The target is the UPF0225 protein HALO4296 from Gammaproteobacteria, possibly just one domain of it: MTPTTDLSCPCGSHLTLEQCCGRYHQGELAPTPEALMRSRYAAFVLGLTDYLLATWHPSTRPGELTPDPEAEWKSLSIVAAEPPREDTGYVHFKACFYERGREQGGAKKRWHVLEEVSRFVKEQQRWWYIDGTPTLSRLKPGRNDPCLCGSGRKLKRCCGG

The starting binder is a nanobody, numbered sequentially along its chain: QVQLQESGGGLVQAGGSLRLSCAASGTGFIPAVMGWYRQAPGKERELVASILFNLATNYADSVKGRFTISRDNAKNTVYLQMNSLKPEDTAVYYCAVGLTTNPAREEGYQYWGQGTQVTVSS

The site includes a target loop from Ser59 to Asp68, the nearby helix residue Phe44, and strands carrying Trp73, Phe97, Leu114 and Tyr129 through Leu136. Initially, the nanobody's CDR2 pairs its backbone with that loop, while its Ile30, Ala32, Phe53 and Thr101 rest against the strands. All structures and binding outcomes here come from computation, with nothing measured. Each variant is compared with the parent sequence, meaning the best design so far.

The first variant changes Thr101 to Leu in CDR3. The threonine hydrogen-bonds to target Tyr129 and the Gly132 backbone, pairs its own backbone with Gly132, and lies against Pro134. The mutation is predicted to destabilize the complex severely and is dropped. No reliable pose emerges, but leucine is larger and has no hydroxyl, so it probably cannot fit this polar spot.

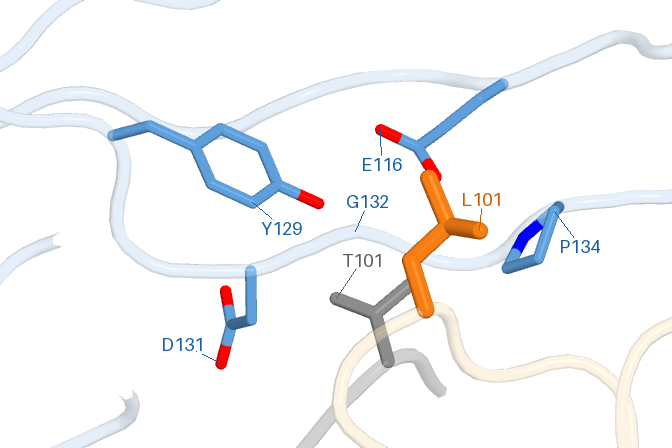
Thr101 to Leu near Tyr129, Gly132 and Pro134, with the old side chain gray, the new one orange and target residues blue. Throughout, dashed lines are the polar contacts of just the one model drawn; the discussion ignores those that don't recur across predictions.

Next, Thr101 to Phe comes with Ala32 to Leu in CDR1, where the alanine also touches target Pro134. A large predicted destabilization rules this pair out. The binder cannot be placed with confidence. Added bulk around Pro134 and the lost hydroxyl are both plausible causes.

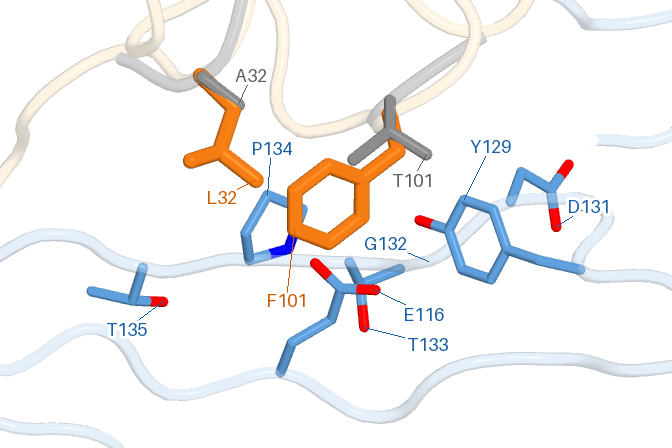
Thr101 to Phe and Ala32 to Leu, laid onto the parent's pose near target Tyr129, Gly132 and Pro134.

Another variant tries Thr101 to Ser and Ala32 to Glu, replacing the same two neighbors of target Pro134. It is predicted to destabilize the complex greatly, and the parent stays. Again the pose is uncertain. Serine keeps a hydroxyl, so the trouble could be the missing methyl group, a charge forced against the proline ring, or both.

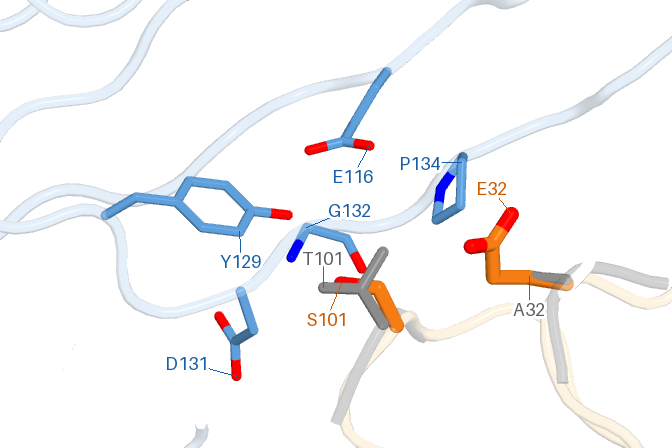
Thr101 to Ser and Ala32 to Glu, overlaid on the parent's pose beside target Tyr129, Gly132 and Pro134.

Ala56 to Lys and Asn58 to Asp in CDR2 are then combined with Leu99 to Phe in CDR3. Ala56 sits against target Pro62, Asn58 grazes Arg61 to Gly63, and Leu99 brushes Gly132 to Pro134. The modelled complex is far less stable, so none is kept. With two new charges, an added ring and no dependable pose, the cause cannot be singled out.

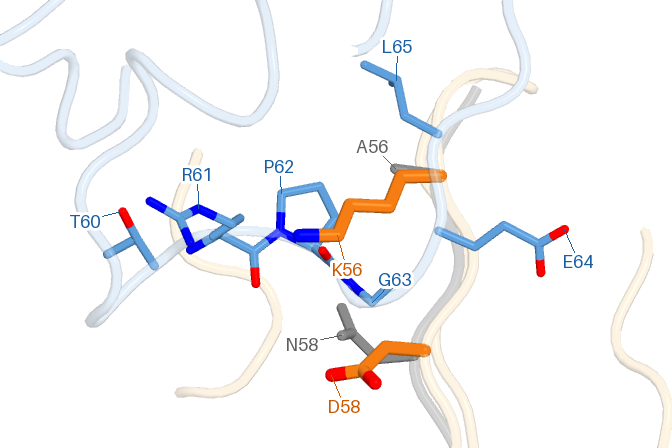
Ala56 to Lys and Asn58 to Asp, laid onto the parent's pose along target Thr60 to Leu65.

Leu55 to Ile alters a CDR2 residue whose backbone hydrogen-bonds with target Thr66. This is predicted to stabilize the complex, and it becomes the parent sequence. Ile55 keeps the bond and adds packing against target Phe44, Leu65, Pro67 and Asp68. Its earlier branch point probably suits both the extended backbone and this largely nonpolar patch, even though binder Arg105 now lies near the like-charged target Arg119.

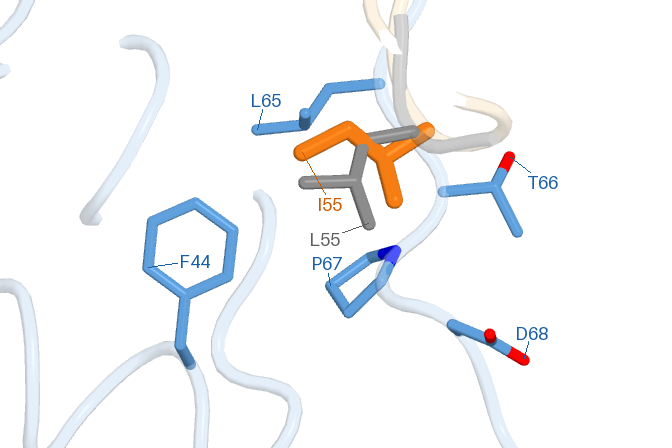
Leu55 to Ile among target Phe44, Leu65, Thr66, Pro67 and Asp68.

The next variant pairs Pro31 to Ile in CDR1 with Leu99 to Asp. Pro31 has no consistent target contact, and Leu99 only skims Gly132 to Pro134. Together they are predicted to stabilize the complex, and both carry forward. Neither position changes its contacts, although binder Phe29 now meets target Thr135. An indirect change in loop shape is possible, but the contacts do not really explain the gain.

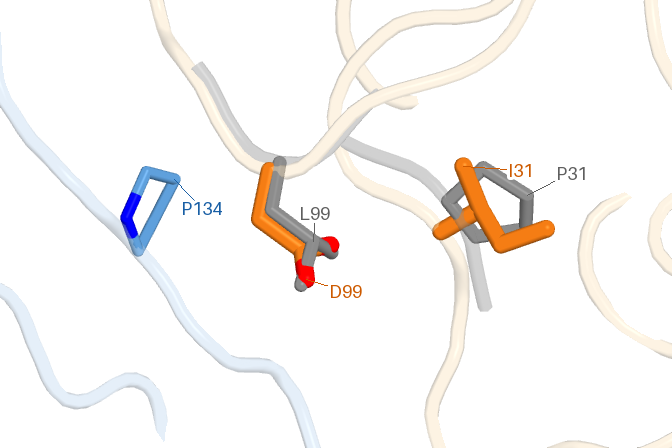
Leu99 to Asp and Pro31 to Ile, shown with target Pro134.

On this parent, Thr101 to Arg replaces the residue bonded to target Tyr129 and Gly132. The prediction is a heavily destabilized complex, with no credible pose, and threonine stays. Arginine can donate hydrogen bonds, but is probably much too long to make these short-range ones.

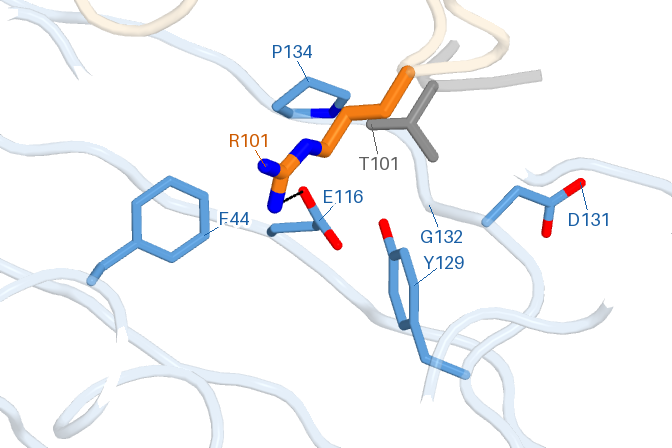
Thr101 to Arg near target Glu116, Tyr129, Asp131, Gly132 and Pro134.

Ala56 to Met, Thr57 to Ser and Asn102 to Ile arrive together. In the parent, Ala56 touches target Pro62, Thr57 pairs its backbone with Gly63 and Glu64, and Asn102 in CDR3 contacts Thr60 and hydrogen-bonds to Asp131. The trio is predicted to stabilize the complex and forms the new parent.

The pose shifts: Met56 reaches target Phe44 and Leu65, Ser57 pairs with Thr66, and Ile102 takes over Pro62. Binder Asn54 gains a hydrogen bond to target Glu99. Binder Ile30 trades Leu136 for Thr135, which Phe53 also picks up and Phe29 loses. CDR2 has effectively slid along the target loop, perhaps covering its nonpolar residues better, though no single mutation can take the credit.

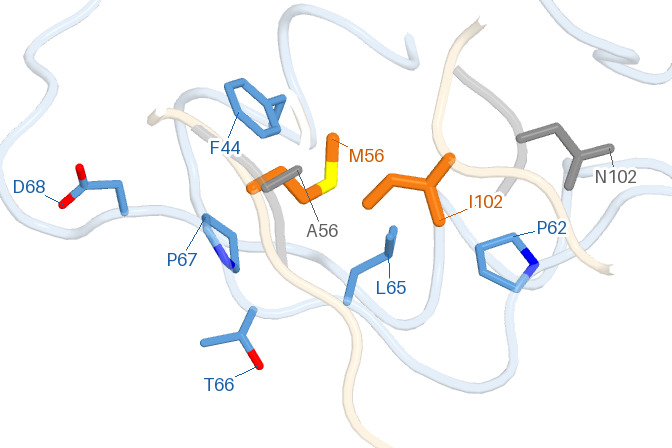
Ala56 to Met and Asn102 to Ile near target Phe44, Pro62 and Leu65, with the old binder laid onto the new pose.

Ala104 to Gly removes a CDR3 methyl group that lies against target Thr60 and Arg61. Predicted stability rises, and the mutation is kept. Gly104 forms a backbone hydrogen bond with Thr60, and binder Thr101 recovers its bond to the target's Gly132 backbone. Glycine's small size and flexibility probably let the two main chains approach more closely.

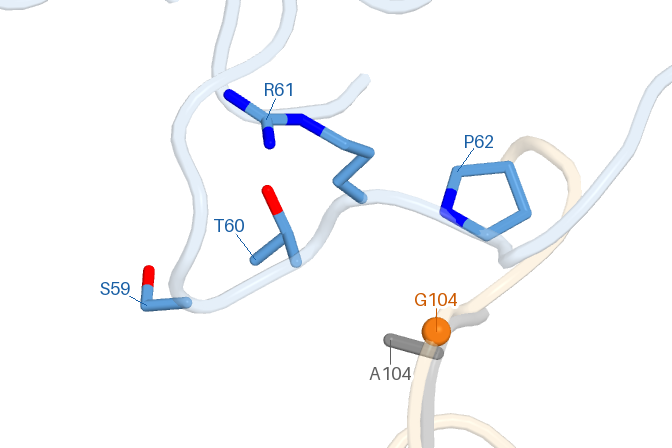
Ala104 to Gly beside target Ser59, Thr60, Arg61 and Pro62.

The following variant makes Asn54 to Ser, Met56 to Ile and Ile102 to Arg. Asn54 bonds to target Glu99, Met56 covers Phe44 and Leu65 to Pro67, and Ile102 rests on Pro62. The set is predicted to destabilize the complex sharply and is discarded. Ser54 only grazes Asp68, and Ile56 retains just Phe44 and Leu65. Arg102 forms a salt bridge with Asp131, but also approaches target Arg119. Binder Gly104 loses its Thr60 bond, and framework Lys64 loses a salt bridge to target Glu64. These scattered losses apparently outweigh the new charge pair.

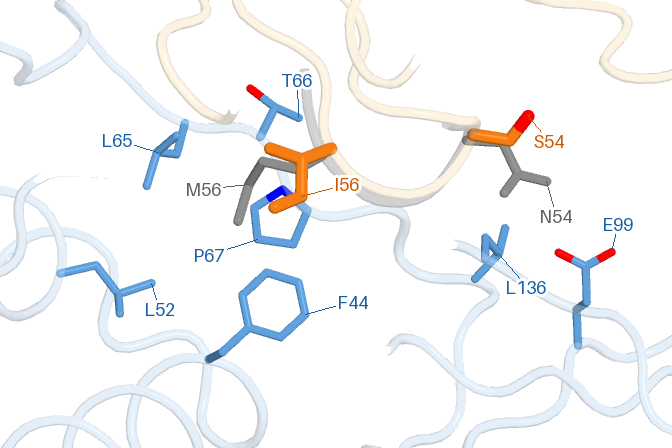
Met56 to Ile and Asn54 to Ser, with target Phe44, Leu65, Pro67 and Glu99.

Arg105 to Thr changes a CDR3 residue that hydrogen-bonds to the backbone of target Ser59. Predicted stability is essentially unchanged, so the parent is retained. Thr105 makes only glancing contact with Ser59, which suggests that the arginine's bond contributes little.

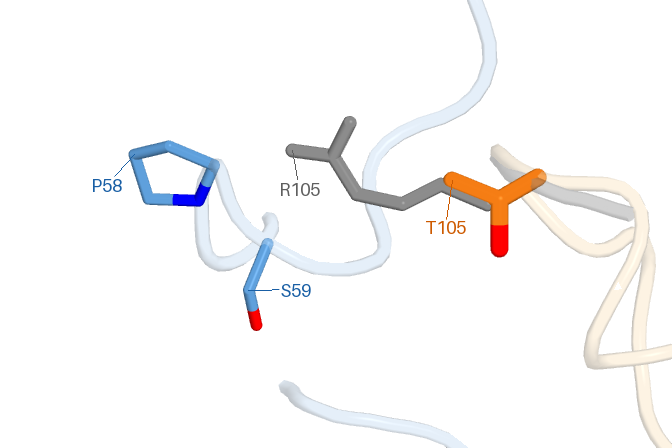
Arg105 to Thr next to target Pro58 and Ser59.

Ile102 to Val trims one carbon from the side chain on target Pro62. This is predicted to destabilize the complex and is not adopted. Val102 sits against Thr60 and Asp131 instead. Binder Pro103 picks up target Trp56 and Pro62, but Gly104 loses its Thr60 bond. Since that bond also disappears in the Arg102 variant, isoleucine may help hold CDR3 in position.

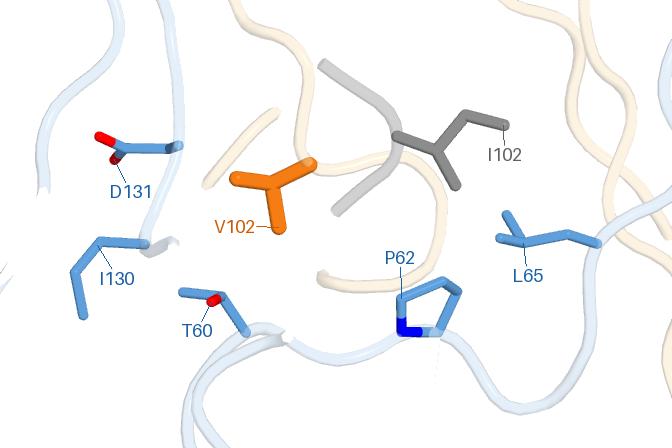
Ile102 to Val near target Thr60, Pro62, Leu65 and Asp131.

Met56 to Leu is tried with Gly104 to Leu. The methionine spans target Phe44 and Leu65 to Pro67, while the glycine bonds to Thr60. In the prediction, the complex is strongly destabilized, so both are set aside. Leu56 keeps all but the Thr66 contact, whereas Leu104 lies against Arg61 and Pro62 without the backbone bond. That fits the earlier preference for glycine over alanine, although Leu56 may share the blame.

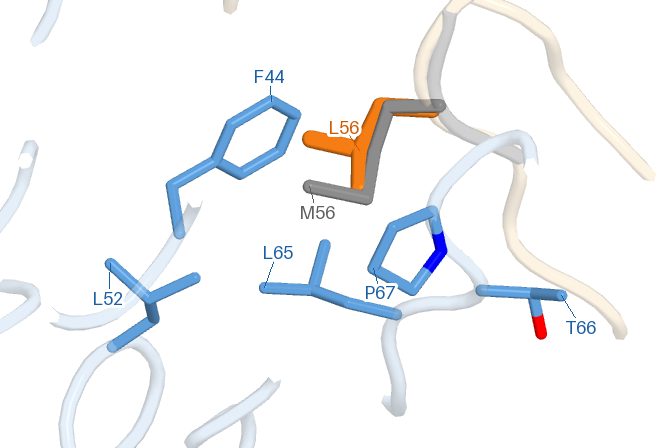
Met56 to Leu against target Phe44, Leu52, Leu65, Thr66 and Pro67.

Asn54 to Pro replaces the CDR2 residue that hydrogen-bonds to target Glu99. The mutation is predicted to destabilize the complex, and asparagine stays. The pose moves, with Pro54 bonding through its backbone to Asp68 and packing against Ala71, Trp73 and Phe97. Binder Ile30 and Ala32 reach target Leu136, but Phe53 leaves Leu114 and Pro134. The new packing probably fails to repay the lost Glu99 bond and the displaced phenylalanine.

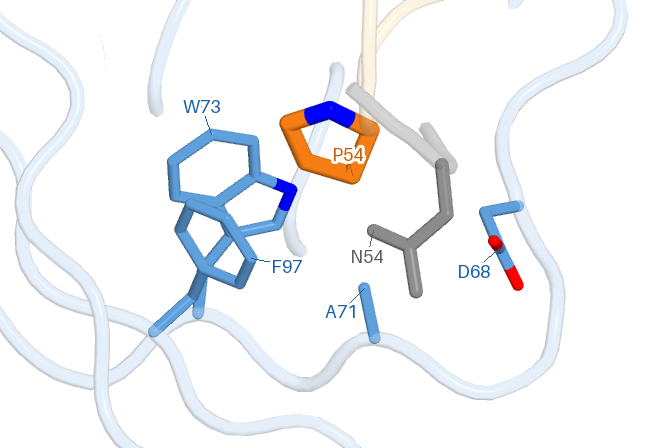
Asn54 to Pro near target Asp68, Ala71, Trp73 and Phe97, with the old binder laid onto the new pose.

Met56 to Ile is then tested alone, at the position covering target Phe44 and Leu65 to Pro67. It lowers the predicted stability of the complex and is left out. Ile56 touches Phe44 and Leu65 but misses Thr66 and Pro67, so methionine's longer, unbranched chain seems to fit better. The drop is smaller than in the triple variant containing Ile56, suggesting that Ser54, Arg102 or both added to that loss.

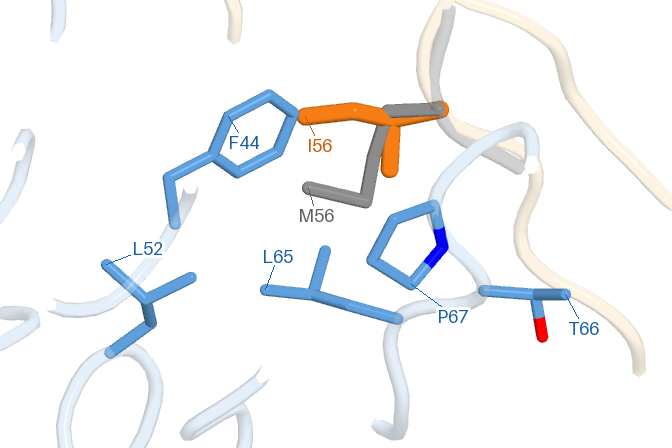
Met56 to Ile beside target Phe44, Leu52, Leu65, Thr66 and Pro67.

The best design overall is the parent established by Ala104 to Gly, which also carries Ile31, Ile55, Met56, Ser57, Asp99 and Ile102. It is predicted to form a far more stable complex than the starting nanobody, with a confidently modelled interface: QVQLQESGGGLVQAGGSLRLSCAASGTGFIIAVMGWYRQAPGKERELVASILFNIMSNYADSVKGRFTISRDNAKNTVYLQMNSLKPEDTAVYYCAVGDTTIPGREEGYQYWGQGTQVTVSS

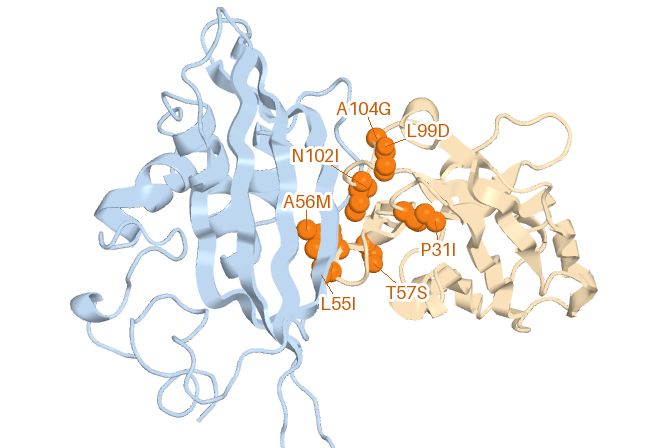
The final complex, with the target pale blue, the binder pale orange and side chains that differ from the start as orange spheres.

For this target, the predictions favor a CDR2 backbone paired with the loop at Thr66 and Asp68, with nonpolar side chains alongside. Binder Ile55 ends up against target Trp73, Phe97 and Leu114, and the long, flexible Met56 covers Phe44 and Leu65 to Pro67. Binder Phe53 supplies an aromatic ring for target Leu114 and Pro134 to Leu136, while Asn54 offers a hydrogen bond to Glu99.

In CDR3, they favor the small, polar Thr101 at target Tyr129 and Gly132, Ile102 on Pro62, and Gly104 for a close approach to Thr60. Binder position 105 appears more forgiving. They argue against large side chains at 101, branched ones at 56, proline at 54, and valine or probably arginine at 102. Bulk at 104 and bulk or charge at 32 also look risky, though these were tested only alongside other mutations.